Biochemist: How does a helical minibinder grip a beta sheet where greasy side chains lie among charged groups and exposed backbone? That is the problem at this site on a GSKIP domain-containing protein from Mucorales.

The target is: MRFGSLSAELDTITKEFDYGIVPGSATVFVRDEVNGIGRLDLTLLEGVMIIIEVTDQGYKVTSCSPLCNVDPALSTAHKVQSHLEQPFESMENLLMTVSPMFRDRFQQALFDKLQSVQQSEQQKSLQPQQQDTTSHSFDDWIN

The starting binder is: SRETVRQIKESIEEVLEKMKELMALPGGLSEEDKEEAKAKAKEALEALQADPNSSEAAIDAYIEIYKAYMTLRLAYAAQQQ

Computed backbone of the complex, before any changes:
Amino acid sequence: MRFGSLSAELDTITKEFDYGIVPGSATVFVRDEVNGIGRLDLTLLEGVMIIIEVTDQGYKVTSCSPLCNVDPALSTAHKVQSHLEQPFESMENLLMTVSPMFRDRFQQALFDKLQSVQQSEQQKSLQPQQQDTTSHSFDDWIN
Amino acid sequence: SRETVRQIKESIEEVLEKMKELMALPGGLSEEDKEEAKAKAKEALEALQADPNSSEAAIDAYIEIYKAYMTLRLAYAAQQQ
Repeated sequence: MRFGSLSAELDTITKEFDYGIVPGSATVFVRDEVNGIGRLDLTLLEGVMIIIEVTDQGYKVTSCSPLCNVDPALSTAHKVQSHLEQPFESMENLLMTVSPMFRDRFQQALFDKLQSVQQSEQQKSLQPQQQDTTSHSFDDWIN
Repeated sequence: SRETVRQIKESIEEVLEKMKELMALPGGLSEEDKEEAKAKAKEALEALQADPNSSEAAIDAYIEIYKAYMTLRLAYAAQQQ
């Protein structure tokens, strides 16, 4: 039986960031539990396919493939290439660094979450007491 | 390792099935796009057969096949606009 903290983390990654990449593109293709190495690919909204290696040293891009030869794919591929093999401490930090469209999606989703809470509170003005439940909307959206 | 190569080959088969399913959808993709994706996948599989136990060769084949699939998928999405 696998000792599944790496495998569970890989599965979580493929789901958590779908809102900010090409939907359904995050795919795990290596789960090397003996050596603690995971590999997944995903396609950035800019049209750049990358491979990310996940180890206890962090998250690093090991391959960069633009899917077309025009911007924004070319400029984003250039950004990814300048960070190849450099580990990041989190998937968020990696994606925010290389993908302007991921940054936009992250910011928009945060804004929509906050606005949705305000609208729900105004429409249901009779129920202001339990607005700040830690798992209510913000943590789920960010993850 | 042999398990890693097996996992990658299994993933290649899954991507090829996704390509087949995408190509079967009505009305989205030109025959030129379909033939180009098939040719790239075939070339990648032939290269893998030349070095079938290498994890590097398996990763290279996976990248080329997945790239062909995603190119086709993005072309399909553009046709729906």

Structural biologist: It has to cover the nonpolar patches while giving partners to the polar groups it buries, and this design brings its first and third helices to the task. Every structure and outcome here comes from computation, with nothing measured. Each candidate is compared with the parent, the best design up to that point.

Biochemist: What comes of phenylalanine in place of the binder's Gln7, with serine in place of Ile63?

Structural biologist: Predicted affinity falls sharply, and no reliable binding mode emerges. In the parent, Gln7 on helix 1 hydrogen-bonds to the backbone of target Arg31, while Ile63 on helix 3 rests against target Met49 and Ile51. Phenylalanine cannot make that bond and serine offers little nonpolar surface, so either could be responsible.

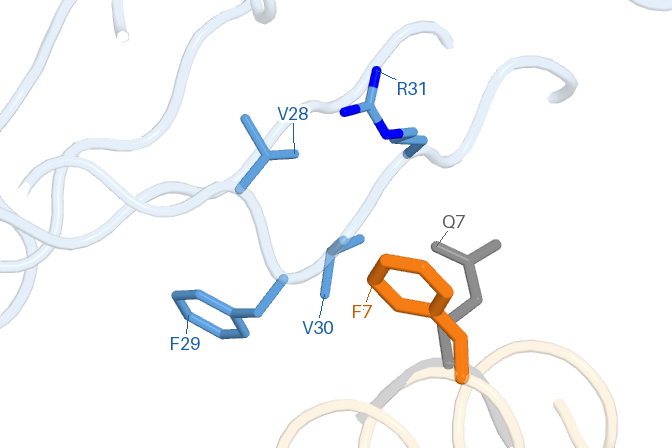
Phenylalanine (orange) in place of Gln7 (gray), overlaid on the parent's pose, with target Val28 to Arg31 in blue. Dashes in these pictures mark polar contacts in a single prediction; some don't hold up in repeat predictions, and the text doesn't count them.

Biochemist: And arginine in place of Lys67, with leucine in place of Arg73?

Structural biologist: The pair is predicted to destabilize the complex greatly, leaving the binder's position uncertain. On the parent's third helix, Lys67 lies against target Leu67 and Arg73 hydrogen-bonds to the backbone of target Pro23. Leucine's side chain has no donor, a plausible cause, though the two effects cannot be separated.

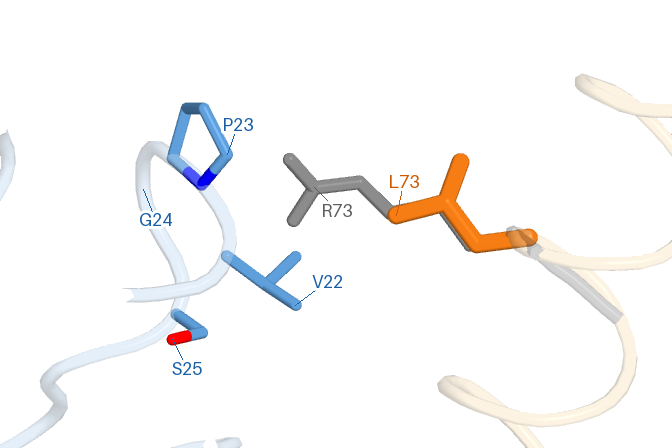
Leucine in place of Arg73, overlaid on the parent's pose near target Val22 to Ser25.

Biochemist: What about leucine in place of Ile8?

Structural biologist: Predicted affinity decreases steeply. Ile8, on helix 1, touches target Val30, whereas the leucine version cannot be placed with confidence. The two residues are isomers, so I infer that shape matters here beyond hydrophobicity.

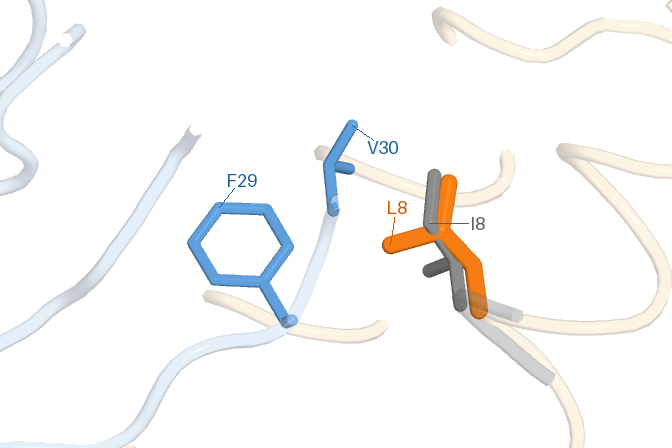
Leucine in place of Ile8, overlaid on the parent's pose beside target Phe29 and Val30.

Biochemist: Lysine in place of Arg73?

Structural biologist: The modelled interface deteriorates badly, with no dependable arrangement of the chains. Lysine keeps the charge, so the bond to the backbone of target Pro23 may need arginine's longer reach or its broad guanidinium group.

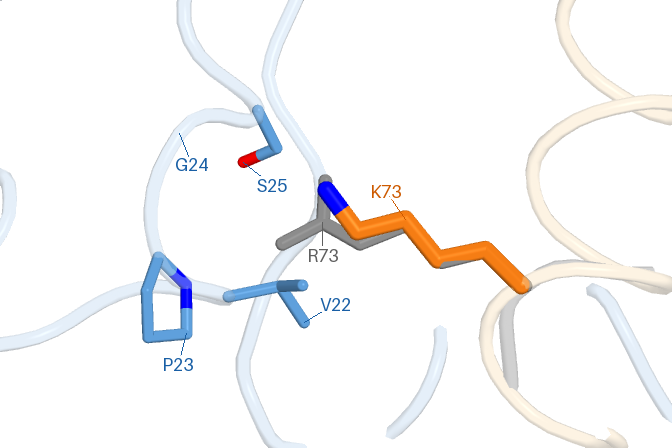
Lysine in place of Arg73, superimposed on the parent's pose near target Pro23.

Biochemist: How about isoleucine in place of Thr4, with valine in place of Ile8?

Structural biologist: Predicted affinity rises sharply. On helix 1, Thr4 meets target Val30, while Ile4 covers both Val30 and Asp32. The smaller Val8 only grazes target Phe29 and Val30, and binder Ile59 gains contact with Phe29. More nonpolar surface at one turn and less bulk at the next may let the helices settle better, but neither replacement is tested alone. Both carry forward.

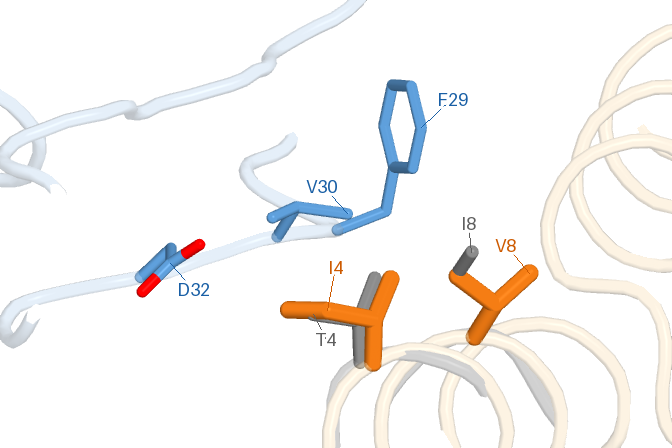
Isoleucine in place of Thr4 and valine in place of Ile8, with target Phe29, Val30 and Asp32.

Biochemist: On that parent, what of leucine in place of Gln7 and lysine in place of Ser11?

Structural biologist: They are predicted to destabilize the complex severely, and the new contacts are unresolved. The parent's Gln7 lies along target Arg31 and bonds to its backbone, while Ser11 sits against target Phe29. Leucine gives up the bond, and lysine may crowd the ring.

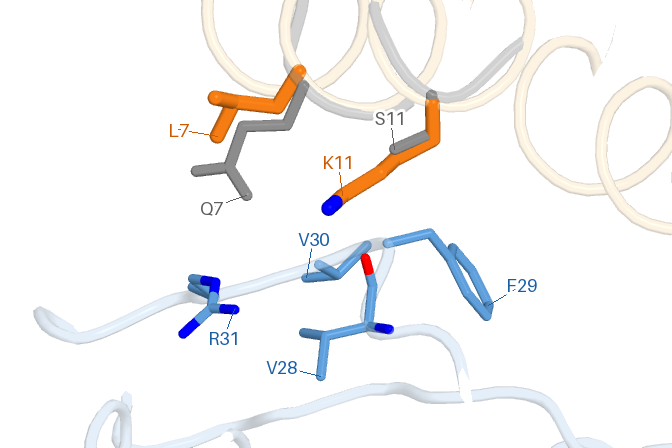
Leucine in place of Gln7 and lysine in place of Ser11, overlaid on the parent's pose by target Phe29 and Arg31.

Biochemist: What does tyrosine in place of Ile63 do?

Structural biologist: Predicted affinity falls a long way. Ile63 rests on target Ile51; tyrosine reaches target Met49, Ile51 and Ser63 and hydrogen-bonds to the side chain and backbone of Ser65. However, the binder shifts, and its Met70 loses target Leu67. The ring probably wins local contacts at the expense of the overall fit.

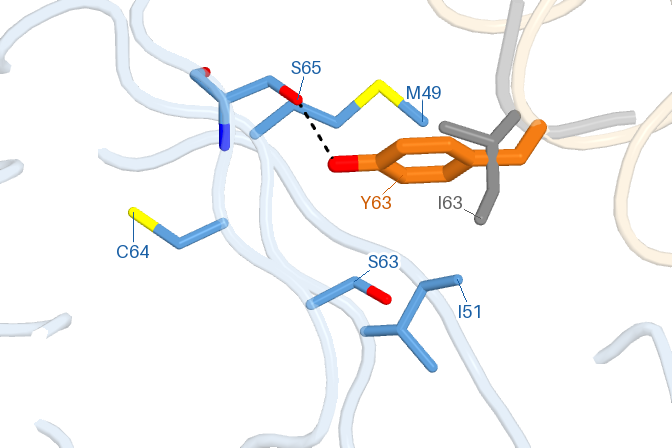
Tyrosine in place of Ile63, among target Met49, Ile51, Ser63 and Ser65.

Biochemist: And lysine in place of Thr71?

Structural biologist: Predicted affinity decreases. Thr71, on helix 3, only brushes target Leu67, while lysine lies against it. That added contact does not explain the decline.

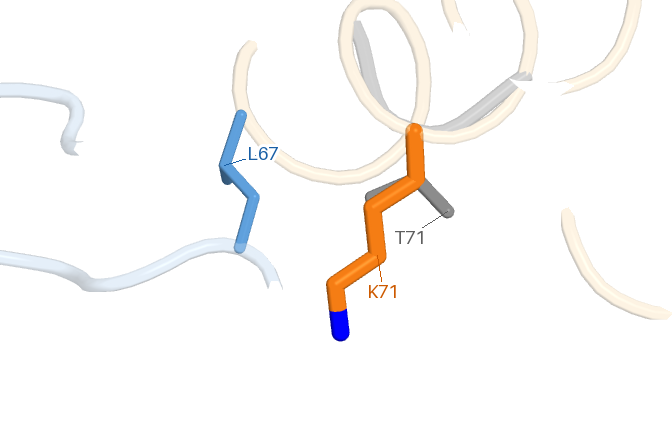
Lysine in place of Thr71 beside target Leu67, with the parent overlaid on the new pose.

Biochemist: Tyrosine in place of Gln7?

Structural biologist: The modelled interface deteriorates greatly, and no trustworthy placement remains. Tyrosine can hydrogen-bond, but its hydroxyl sits at the end of a rigid ring, presumably unable to meet the backbone of target Arg31 as glutamine's amide does.

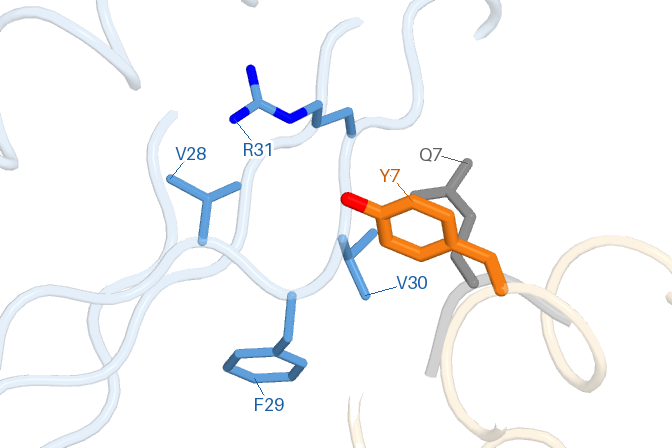
Tyrosine in place of Gln7, superimposed on the parent's pose near target Val28 to Arg31.

Biochemist: What about phenylalanine in place of both Gln7 and Tyr66?

Structural biologist: Predicted affinity falls heavily, with the binding mode unsettled. In the parent, Tyr66 on helix 3 hydrogen-bonds to target Thr27 and the Ser25 backbone, and lies against Thr27, Asp41 and Met49. Losing its hydroxyl may hurt, but losing Gln7's bond to target Arg31 could suffice.

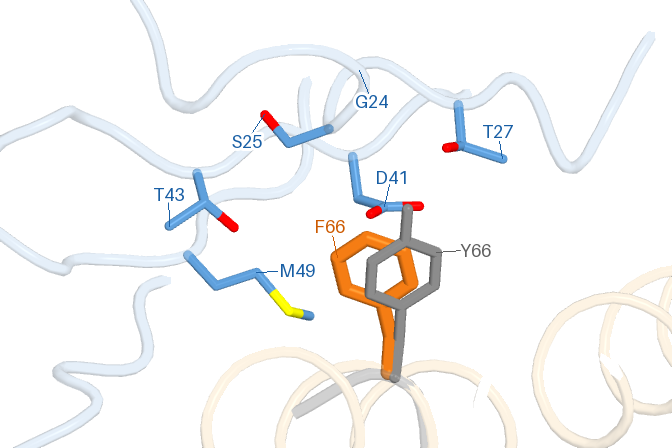
Phenylalanine in place of Tyr66, overlaid on the parent's pose with target Ser25, Thr27, Asp41 and Met49.

Biochemist: Glycine in place of Ile4, with histidine in place of Arg73?

Structural biologist: This candidate is predicted to destabilize the complex strongly and finds no convincing position. Glycine removes the side chain covering target Val30 and Asp32 and tends to loosen helices. Histidine is probably too short to bond to the backbone of target Pro23. Either could account for the result.

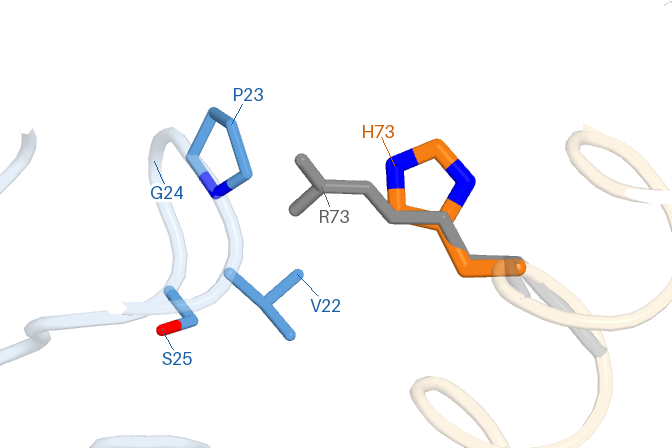
Histidine in place of Arg73, overlaid on the parent's pose near target Val22 to Ser25.

Biochemist: How does leucine in place of Ser55 fare, with lysine in place of Ala75?

Structural biologist: The modelled interface improves. Neither helix 3 position holds a consistent contact with the target, before or after, so contacts offer no explanation. An indirect effect on the helix is possible. The pair passes into the new parent, with the credit unassigned.

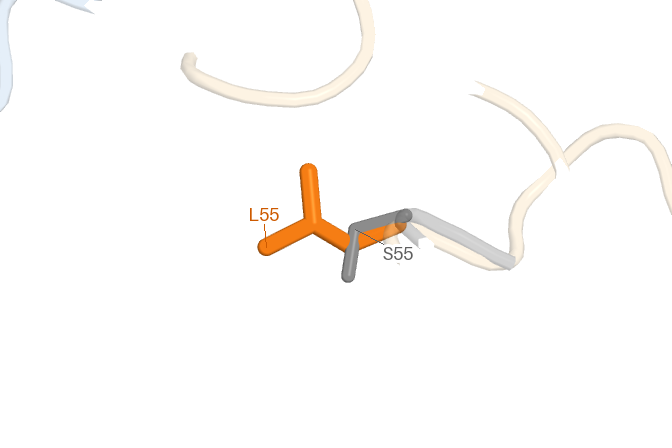
Leucine in place of Ser55, with no target residue near enough to draw.

Biochemist: And histidine in place of both Ile4 and Met70?

Structural biologist: Predicted affinity decreases drastically, and the geometry is too uncertain to read. The parent's Ile4 covers target Val30 and Asp32, while Met70 on helix 3 fits against target Ser25, Thr43 and Leu67. A polar, rigid ring may substitute poorly for either nonpolar side chain.

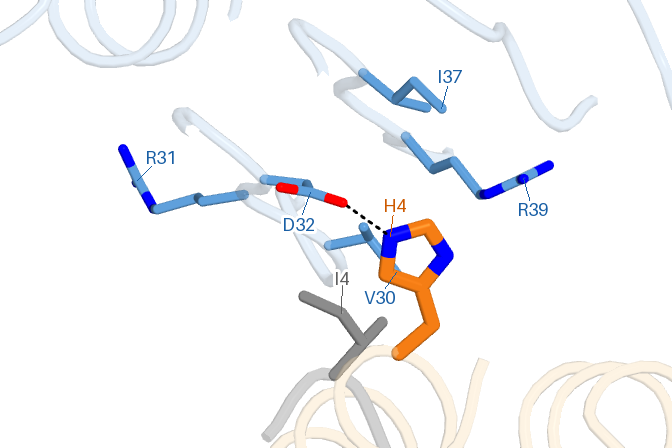
Histidine in place of Ile4, near target Val30, Asp32, Ile37 and Arg39.

Biochemist: What of tyrosine in place of Ile4 and asparagine in place of Arg73?

Structural biologist: The modelled interface deteriorates severely, with no clear docking arrangement. Tyrosine may be too bulky beside target Val30 and Asp32, and asparagine lacks arginine's reach toward target Pro23. Their shares of the loss are unknown.

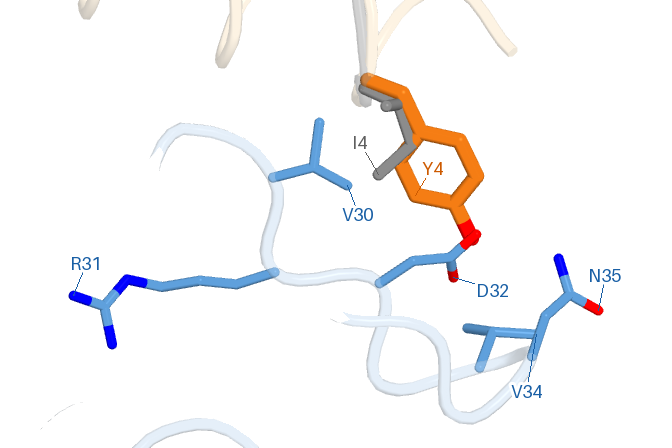
Tyrosine in place of Ile4, superimposed on the parent's pose by target Val30, Asp32 and Val34.

Biochemist: Methionine in place of Ile4, with valine in place of Ile63?

Structural biologist: Predicted affinity falls steeply. Met4 keeps contact with target Asp32 but loses Val30. Where Ile63 rests on target Ile51, valine only skims Met49, Ile51 and Ser65. Both positions stay hydrophobic, which suggests that looser packing at one or both is the cost.

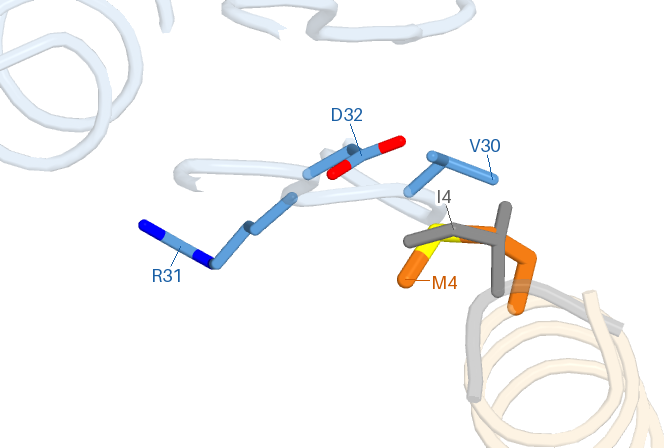
Methionine in place of Ile4, beside target Val30, Arg31 and Asp32.

Biochemist: What happens with lysine in place of Tyr66?

Structural biologist: It is predicted to stabilize the complex. Lysine keeps the hydrogen bond to target Thr27 and the packing against Asp41 and Met49, and adds a salt bridge to Asp41. The bond to the target's Ser25 backbone goes, as does binder Met70's contact with target Leu67. Pairing with the carboxylate apparently outweighs those losses, and Lys66 carries forward.

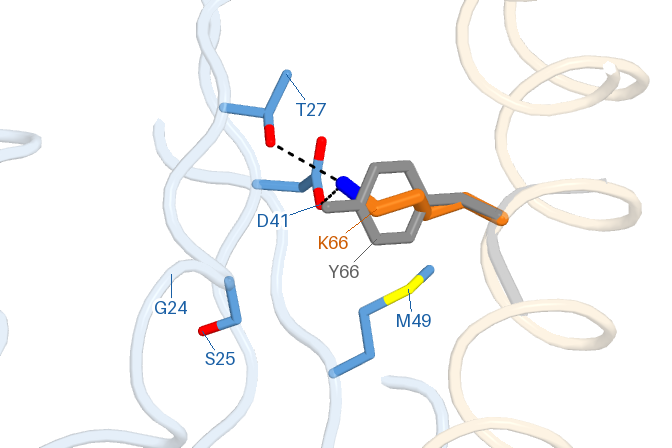
Lysine in place of Tyr66, with target Ser25, Thr27, Asp41 and Met49.

Biochemist: Then leucine in place of Lys66, with glycine in place of Met70?

Structural biologist: Predicted affinity decreases greatly. Leucine still touches target Asp41 and Met49, but forms neither the salt bridge nor the bond to Thr27. Glycine gives up methionine's packing against target Ser25 and Thr43 and scarcely reaches Leu67. The binder shifts, its Leu74 meeting target Cys68 and its Ile59 leaving target Phe29. Lost polar pairing and lost bulk could both contribute.

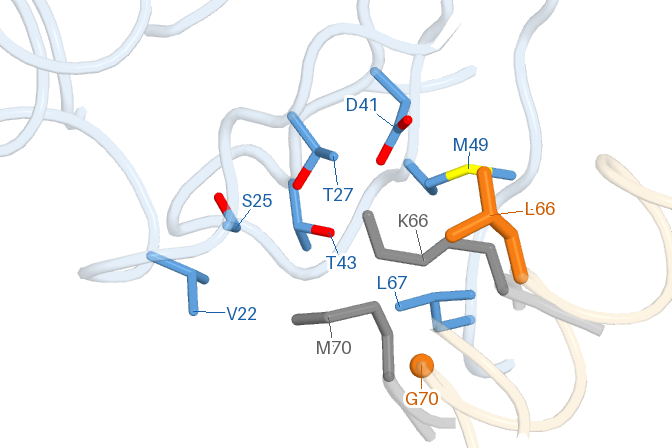
Leucine in place of Lys66 and glycine in place of Met70, with target Thr27, Asp41, Thr43, Met49 and Leu67.

Biochemist: And leucine in place of Ile12?

Structural biologist: Predicted affinity is essentially unchanged. Neither side chain at this helix 1 position engages the target consistently, which may be why the replacement is tolerated. The parent keeps Ile12.

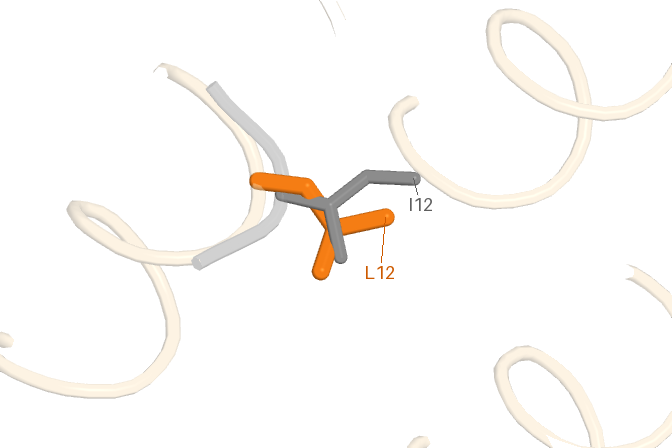
Leucine in place of Ile12, with no target residue close enough to show.

Biochemist: Which design comes out best overall?

Structural biologist: The one that acquires Ile4, Val8, Leu55, Lys66 and Lys75. Its interface is confidently modelled, and its predicted affinity is far above that of the start.

Its sequence is: SREIVRQVKESIEEVLEKMKELMALPGGLSEEDKEEAKAKAKEALEALQADPNSLEAAIDAYIEIKKAYMTLRLKYAAQQQ

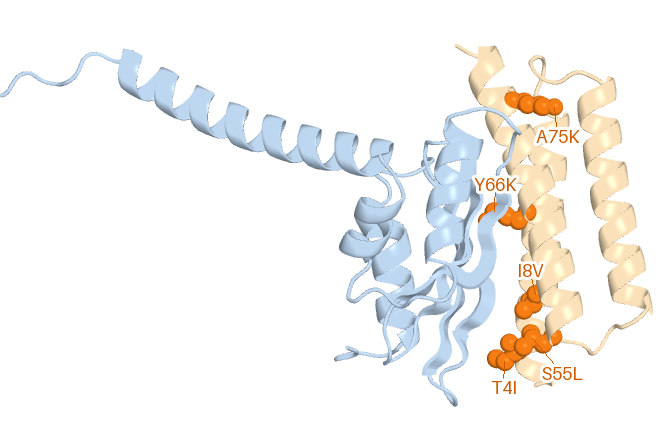
The whole final complex, with the target pale blue, the binder pale orange and side chains that differ from the start as orange spheres.

Biochemist: So what does this target want from a binder?

Structural biologist: On helix 1, the predictions favor branched, nonpolar Ile4 over target Val30 and Asp32, accompanied by the compact Val8. Gln7 supplies an amide for the backbone of target Arg31. Target Phe29 is covered by the binder's small Ser11 together with Ile59 and Tyr62, which also hydrogen-bonds to target Asp41.

Further along helix 3, they favor a medium aliphatic Ile63 on target Ile51, a positive Lys66 for target Asp41 and Thr27, a flexible Met70 against target Ser25 and Thr43, and the long donor Arg73 for the backbone of target Pro23. Binder Lys67 adds packing against target Met49, Ser65 and Leu67, and binder Leu74 against target Val22.

Single replacements argue against tyrosine at binder position 7 or 63, leucine at 8, and lysine at 71 or 73. Paired ones suggest, less directly, leaving Ile4 and Met70 alone. Overall, the predictions favor keeping the hydrogen bonds to the target's backbone, pairing its Asp41 with a positive charge, and matching side-chain shape closely instead of simply adding contacts.